Mutating a minibinder against a putative PilZ domain-containing protein from Blastococcus

Target sequence: MSLDVTLPWAGGLVTGTTVDLSEAGLRALVDGWGLPPKPGTATQVSITVDDDTLDISGEIVRQQVQGPRWLLSMQCHEMPEKTADLLRRRVFRALREERALAD

Starting binder sequence: SALFEKALKEAKDPEDAIELLFNAAAREARRRFEASGKGSSGSRAALDAFGEKVNRALLKVRDEPQDSPEELAEQMEKVVDAFQ

Computed backbone of the complex, before any changes:
């Protein structure tokens, strides 16, 4: 599931898209200008879901430079129930859409 | 210069200063490239190639000895100016 994502880093914003997303965490492929955040960096990412912007707090647990981009892995924590519910609904809808296309 | 003033003021230690200065320089180089029209919205490959060149040049400056964060900022500004 690919959603637009932004996160603050080093005095600016880093942008990209999610590679995968769950209540426990996410991976995002983002534009890799500058130095990437290190594992352990506390962060708050913003993702766009159906015209809604969801702010998710967490911690970078891994980063990989992939050419001009970074693949960032984030562990999410203390997610508000409304945010978690929106994510669960969006994940469920994506799975149904995938199965519909396969049929 | 004003480009790095915030980073120099907000840095908590030398590693933080390097991180903030490096990323401020990279953002400014990207901003200038996009504003120039050379990186049209449809030319992702050109943007990516430019970014890797800028990062490589900034890494060389970061890896050289400087006497102060202000000197590092000066050298990084020279890199950004060279790329216009």
């Amino acid at each position: 599931m690919s959603l637009d994502v932004t996160l603050p880093w080093a005095g600016g914003l880093v942008t990209g898209t999610t590679v995968d997303l769950s209540e426990a965490g996410l991976r995002a492929l983002v534009d890799g200008w500058g130095l990437p955040p290190k594992p352990g960096t506390a962060t708050q990412v913003s993702i766009t879901v159906d015209d809604d912007t969801l702010d998710i707090s967490g911690e970078i647990v891994r980063q990989q430079v992939q050419g001009p981009r970074w693949l960032l892995s984030m562990q999410c924590h203390e997610m508000p129930e409304k945010t978690a519910d929106l994510l669960r609904r969006r994940v469920f809808r994506a799975l149904r859409e995938e199965r519909a296309l396969a049929d | 210069s004003a480009l790095f003033e915030k980073a120099l003021k907000e840095a908590k230690d030398p590693e933080d200063a390097i991180e903030l200065l490096f990323n401020a320089a990279a953002r400014e180089a990207r901003r200038r490239f996009e504003a120039s029209g050379k990186g049209s919205s449809g030319s992702r490959a050109a943007l990516d190639a430019f970014g890797e060149k800028v990062n490589r040049a900034l890494l060389k400056v970061r890896d050289e000895p400087q006497d102060s964060p202000e000197e590092l900022a000066e050298q990084m500004e020279k890199v950004v100016d060279a790329f216009q």

The binder has 84 residues and meets the target with its second and third helices. The site centers on a target loop, G32 to L35, which offers two hydrophobic side chains, W33 and L35, and backbone groups for hydrogen bonding. Around it lie target W9 to G12, D31, K38 and V65 to W70.

Nothing here is measured in a laboratory: all structures and binding effects are computed predictions. Each trial mutates the best design so far, called the parent, and its mutations are kept only if the variant ranks better. Residues belong to the binder unless marked as the target's.

Problem 1. N23, on helix 2, touches target A10 and G34 and hydrogen-bonds to the backbone of target L35. E52, on helix 3, rests on target G67 and P68. What does N23->S/E52->N do?

Solution. The calculation strongly disfavors it and finds no reliable binding geometry. Serine may be too short to reach the backbone as asparagine does, though the two mutations are not separated.

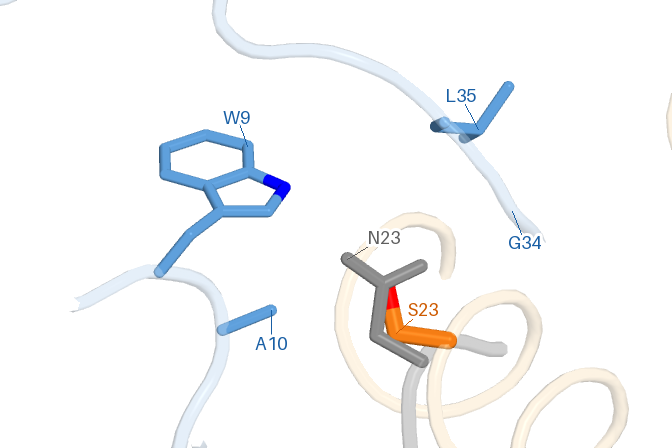
N23->S near target W9, A10, G34 and L35, with the old side chain gray, the new one orange and target residues blue. Only one of the repeated predictions is pictured each time, with dashes for its possible hydrogen bonds; the discussion ignores those that don't recur across predictions.

Problem 2. On helix 2, A29 grazes target W33 and I18 has no stable contact. L58 on helix 3 and M76 on helix 4 have none either. How does I18->Q/A29->L/L58->F/M76->A fare?

Solution. Computed binding goes up sharply, and this variant becomes the parent. Q18 lies against target L35, F58 brushes target G34 and L35, and L29 and A76 add no contacts. Elsewhere, E15 meets target K38, V54 meets target W33 and N55 bonds to the backbone of target G67, while R30 loses its salt bridge to target D31. The helices may settle better around the loop, but no single mutation can be credited.

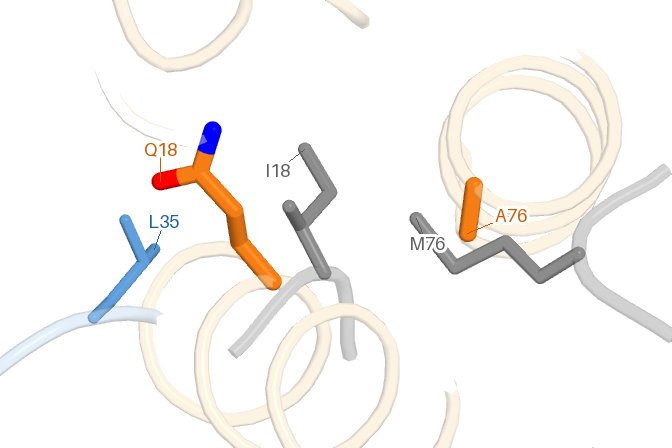
I18->Q and M76->A, shown with target L35.

Problem 3. On helix 2, E19 touches target W9 and R30 touches target W33. On helix 3, R44 forms a salt bridge with target D31 and F58 skims the central loop. What follows from E19->M/R30->M/R44->F/F58->Y?

Solution. The variant ranks far worse and cannot be placed on the target with confidence. Removing the R44 salt bridge is one plausible cause among four simultaneous changes.

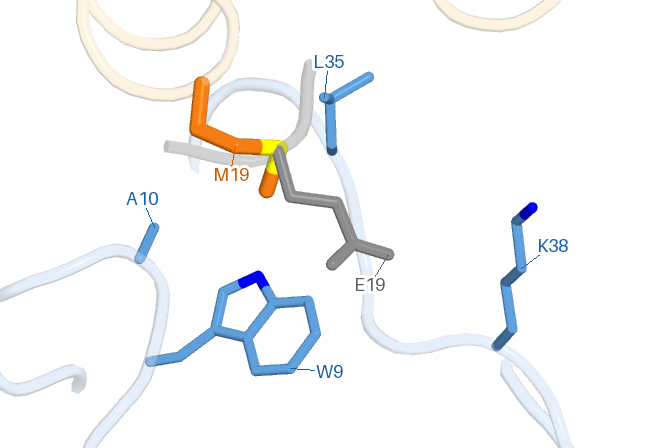
E19->M beside target W9, A10, L35 and K38.

Problem 4. N23 and its helix 2 neighbor R27 hydrogen-bond to the target backbone at L35 and A10, respectively. What is predicted for N23->M/R27->W?

Solution. The pair is predicted to weaken binding greatly. M23 contacts target W9, A10 and W70, while W27 finds no lasting partner. Both backbone bonds disappear, and hydrophobic contact apparently cannot replace them.

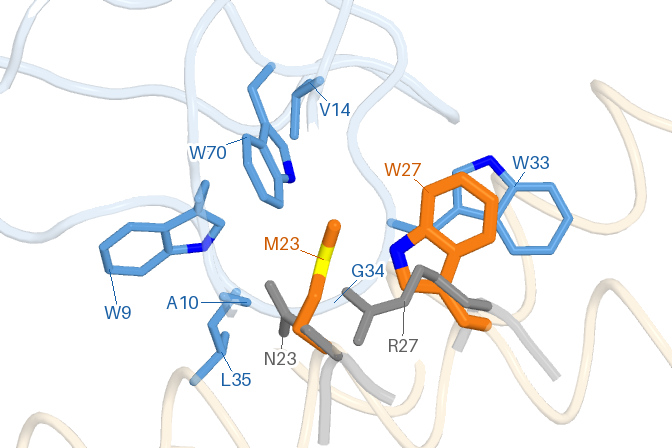
N23->M/R27->W among target W9, A10, L35 and W70.

Problem 5. F22 on helix 2 lies against target L35, and F50 on helix 3 against target W33. R27 bonds to target A10, and E52 touches target G67. Where does F22->L/R27->K/F50->W/E52->Y rank?

Solution. It ranks far worse. L22, W50 and Y52 keep those partners, but K27 only grazes target A10 and G11, and L20 and N23 slip off target A10. Lysine preserves the charge without the backbone bond, which suggests that arginine's reach and geometry matter.

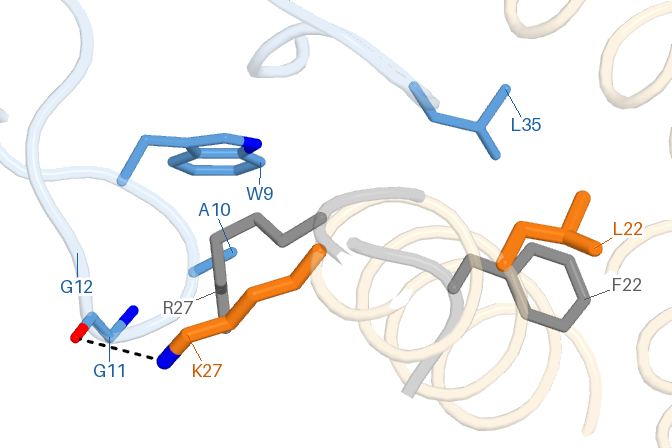
R27->K and F22->L with target A10, G11 and L35.

Problem 6. A26 on helix 2 sits against target W33, and R62 on helix 3 against target L35. R31 on helix 2 and Q66 in a loop lack stable contacts. What does A26->S/R31->K/R62->L/Q66->F do?

Solution. Computed binding goes down steeply. S26 and L62 keep their partners, but N55 loses its bond to target G67 and L59 leaves target V65. A hydroxyl may be poorly suited to the space beside the tryptophan, although the contacts do not identify the cause.

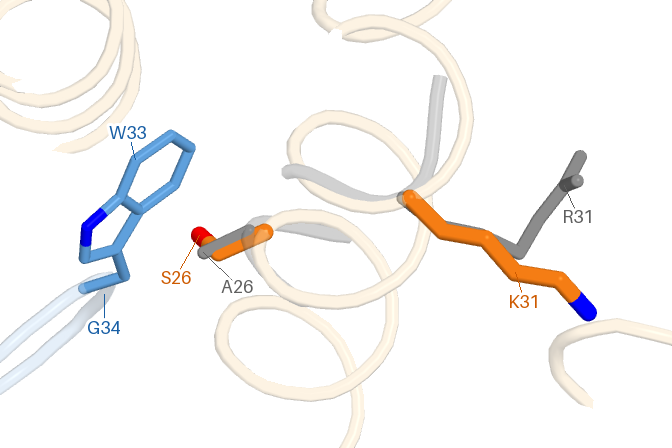
A26->S and R31->K with target W33 and G34.

Problem 7. D48, on helix 3, touches target P68 and forms a salt bridge with target R69, while R62 leans on target L35. How does D48->N/R62->Y compare with the parent?

Solution. It is disfavored by the calculation. Both positions keep their packing, but neutral N48 lacks the salt bridge, which is the likeliest visible cost.

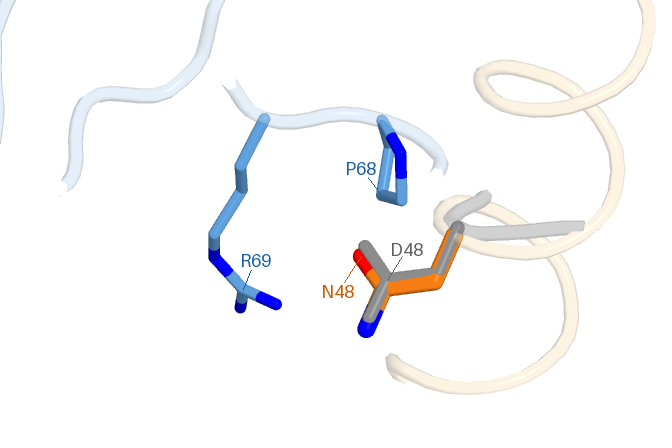
D48->N beside target P68 and R69.

Problem 8. K9, on helix 1, has no stable contact, while E19, R30 and E52 touch target W9, W33 and G67, respectively. What comes of K9->R/E19->M/R30->K/E52->A?

Solution. Computed binding is about unchanged, so the parent stays. M19 adds contacts with target L35 and K38, K30 and A52 keep their partners, and R9 remains uninvolved. These positions seem to allow some variety, and extra contact need not bring a gain.

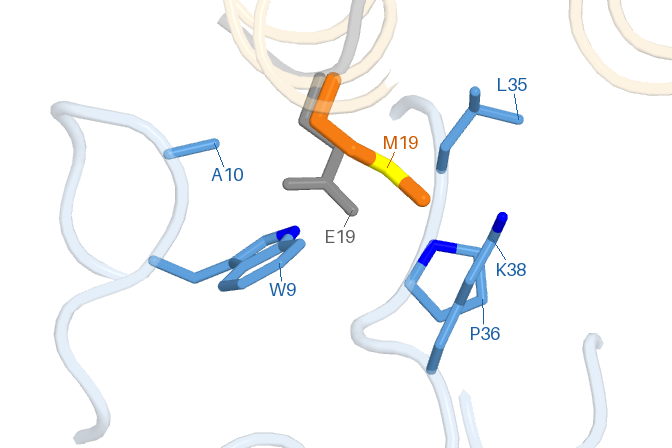
E19->M among target W9, L35, P36 and K38.

Problem 9. The methyl group of A26 meets target W33. R44 pairs with target D31 but also lies near the positive target R69. What is the effect of A26->L/R44->N?

Solution. It is predicted to diminish binding severely, and no dependable complex emerges. Leucine may crowd the tryptophan, while asparagine gives up a salt bridge along with any repulsion. Either could be responsible.

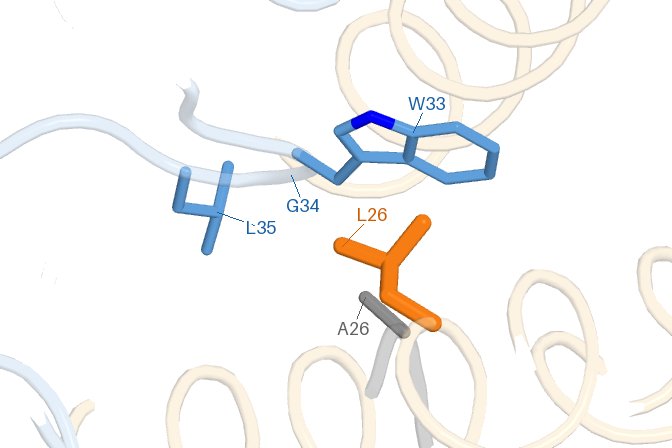
A26->L beside target W33, G34 and L35.

Problem 10. E19, F22, R30 and E52 rest on target W9, L35, W33 and G67, in that order. How does E19->I/F22->L/R30->N/E52->L fare?

Solution. This combination ranks worse. All four keep their partners and I19 adds target A10, yet Q18, N55 and L59 lose their respective contacts with target L35, G67 and V65. A small shift of the helices could explain such scattered losses.

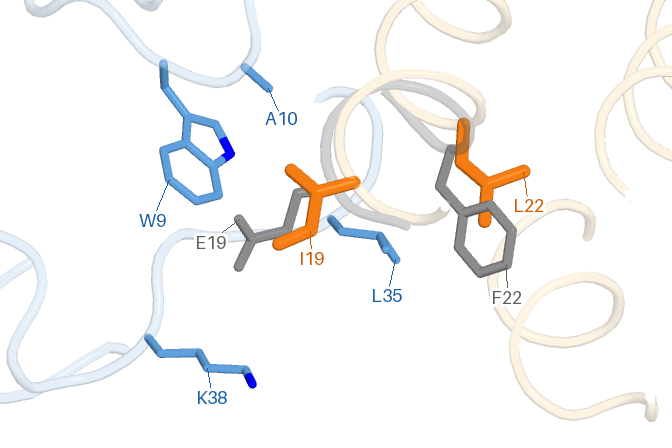
E19->I and F22->L with target W9, A10, L35 and K38.

Problem 11. L20 and N23, a turn apart on helix 2, both touch target A10, and N23 bonds to target L35. What happens with L20->M/N23->F?

Solution. The calculation heavily disfavors the pair. M20 stays on target A10, and F23 spreads over target W9, A10, G12 and V14. The backbone bonds from positions 23 and 27 both vanish, perhaps because the ring cannot make one and disturbs the other.

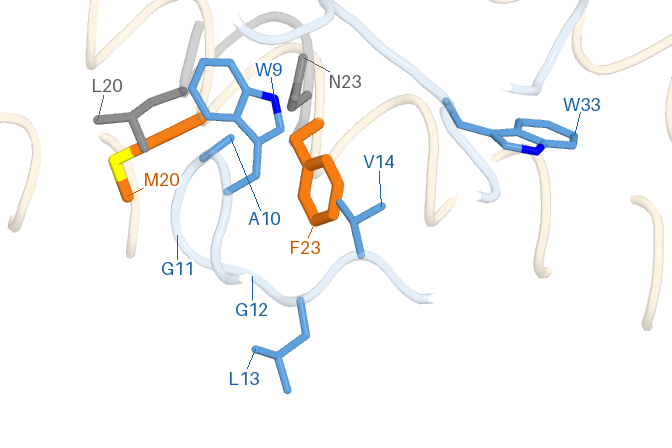
L20->M/N23->F among target W9, A10, G12 and V14.

Problem 12. E19 touches target W9, F50 touches target W33, and N23 and R27 hold the target backbone. What is expected of E19->F/N23->I/R27->H/F50->M?

Solution. Computed binding goes far down. F19 reaches target W9 and L35 through K38, and M50 stays on target W33. I23 touches target W9 and A10 and H27 grazes target A10, but neither bonds to the backbone. Again, added hydrophobic surface seems a poor exchange for those bonds.

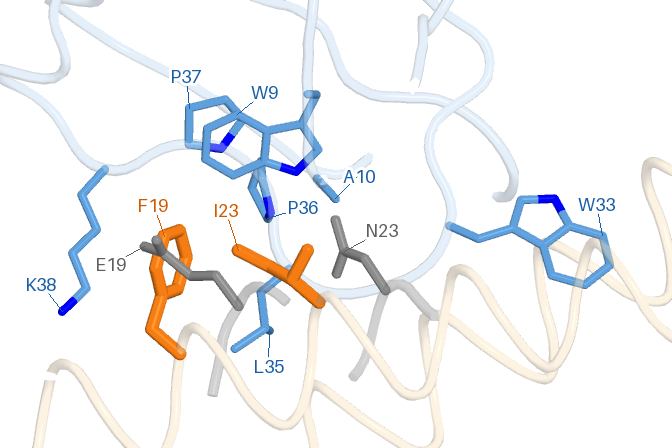
E19->F and N23->I with target W9, A10 and L35 through K38.

Problem 13. R27 bonds to target A10, and L59, on helix 3, lies against target V65. Which way does R27->L/L59->H move the prediction?

Solution. It is predicted to weaken binding considerably. L27 loses the bond and merely brushes target W33. H59 touches target P36 and V65, and R62 now sits near the like-charged target K38. The missing bond and this repulsion may both contribute.

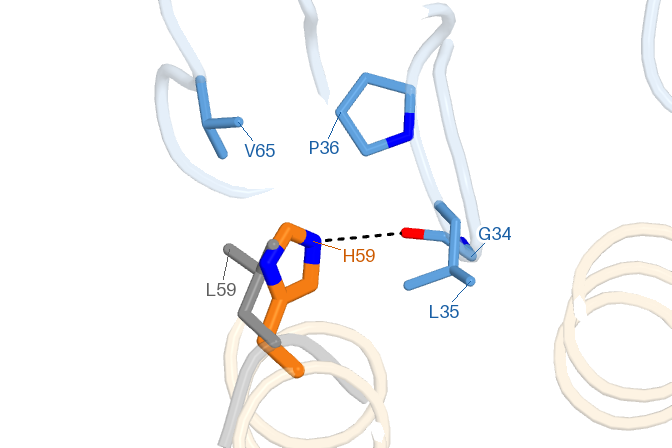
L59->H near target L35, P36 and V65.

Problem 14. Q18 and L20 on helix 2 meet target L35 and A10, while V54 and L59 on helix 3 meet target W33 and V65. What does Q18->E/L20->N/V54->T/L59->I do?

Solution. The variant ranks far worse, and its position on the target is uncertain. Three mutations put more polar groups against nonpolar partners, where shedding their water would probably be costly.

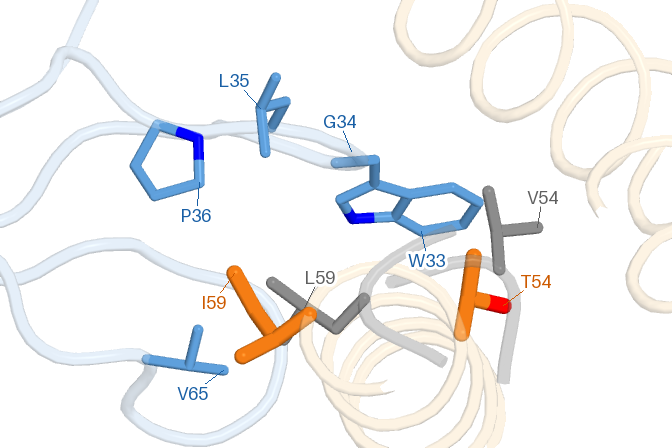
L59->I and V54->T with target W33, L35 and V65.

Problem 15. P14, early in helix 2, has no stable contact, and E19 rests on target W9. How does P14->L/E19->D fare?

Solution. The pair is predicted to strengthen binding and is carried into a new parent. D19 keeps target W9 and gains a salt bridge with target K38, while L14 stays off the interface. The shorter acid may position its charge better, though replacing proline could also help the helix.

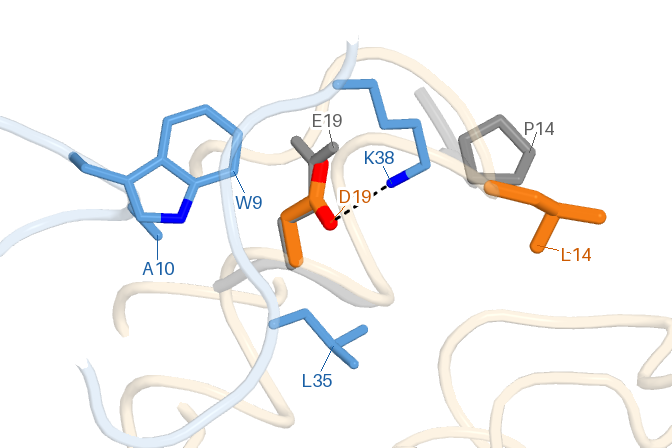
P14->L/E19->D with target W9, A10, L35 and K38.

Problem 16. N23 bonds to target L35, D48 pairs with target R69, and E52 and V54 touch target G67 and W33. What results from N23->L/D48->F/E52->Y/V54->Y?

Solution. The set is strongly disfavored by the calculation, which yields no trustworthy arrangement. Likely costs are the loss of the groups making a backbone bond and a salt bridge, and crowding by Y54.

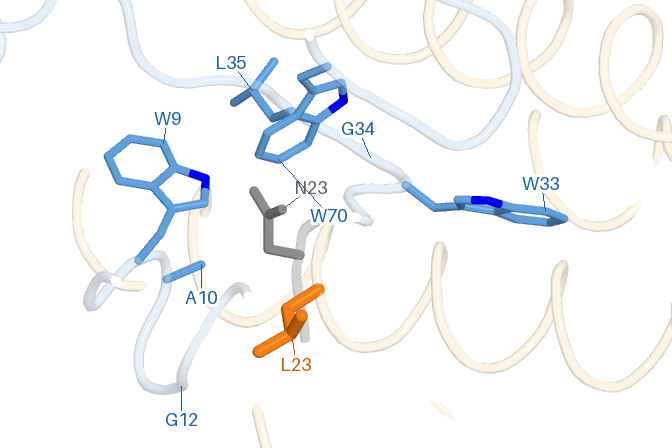
N23->L among target W9, A10, G34 and L35.

Problem 17. L20 covers target A10, and L47, on helix 3, lies against target W33. Where does L20->A/L47->I rank?

Solution. It ranks worse than the parent. I47 still meets the tryptophan, but A20 scarcely reaches target A10. Lost packing there is a reasonable explanation, although isoleucine's different branching may also count.

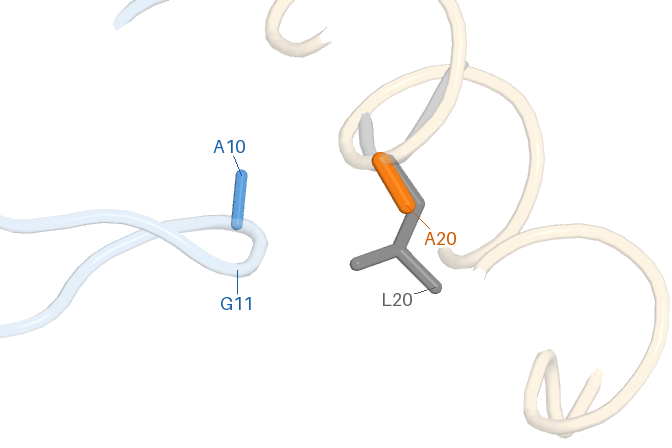
L20->A beside target A10 and G11.

Problem 18. R30 lies on target W33, and F58 lightly touches target G34 and L35. What is predicted for R30->Y/F58->Y?

Solution. Computed binding falls a long way, leaving no reliable structure to explain why. F58->Y also appears in trial 3, with a similar result, so its hydroxyl may fit poorly, but it is never tested alone.

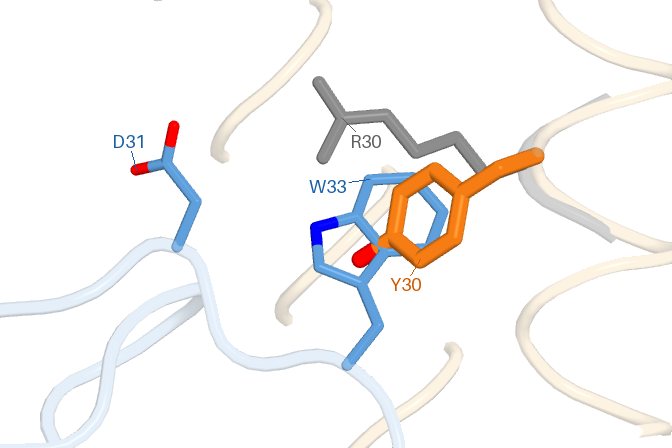
R30->Y laid onto the parent's pose, beside target D31 and W33.

The best design comes from trial 15 and ranks far better than the start, with a confidently predicted interface. It carries P14->L/I18->Q/E19->D/A29->L/L58->F/M76->A.

Final binder sequence: SALFEKALKEAKDLEDAQDLLFNAAARELRRRFEASGKGSSGSRAALDAFGEKVNRAFLKVRDEPQDSPEELAEQAEKVVDAFQ

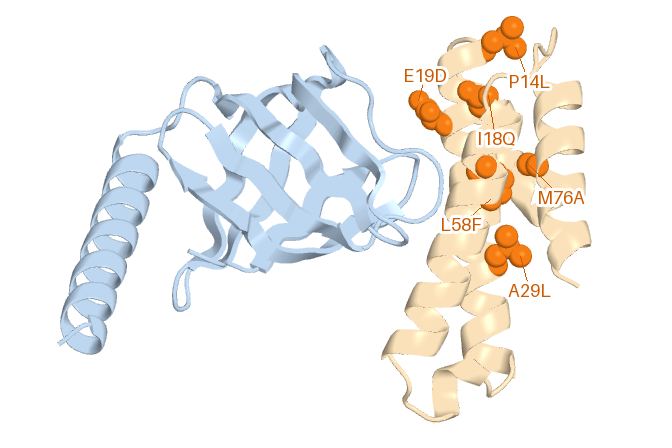
The final complex, with the target pale blue, the binder pale orange and side chains that differ from the start as orange spheres.

The predictions favor a binder that surrounds the target's central loop and hydrogen-bonds to exposed backbone. Target W33 is enclosed by small A26, hydrophobic L47, F50 and V54, and the long chain of R30. Q18, F22 and R62 cover target L35, while leucines 20 and 59 meet target A10 and V65. The amides of N23 and N55, together with R27, supply the backbone bonds. Complementary charges line the edges: E15 and D19 face target K38, R44 faces target D31, and D48 faces target R69.

Because mutations always come in groups, lessons about single positions remain inferences. Still, every variant that replaces N23 or R27 ranks far worse, whereas positions 19, 30 and 52 tolerate some change. The predictions favor keeping position 26 small and nonpolar, preserving the edge salt bridges, avoiding short or polar replacements at hydrophobic contacts, and above all not trading backbone hydrogen bonds for hydrophobic bulk.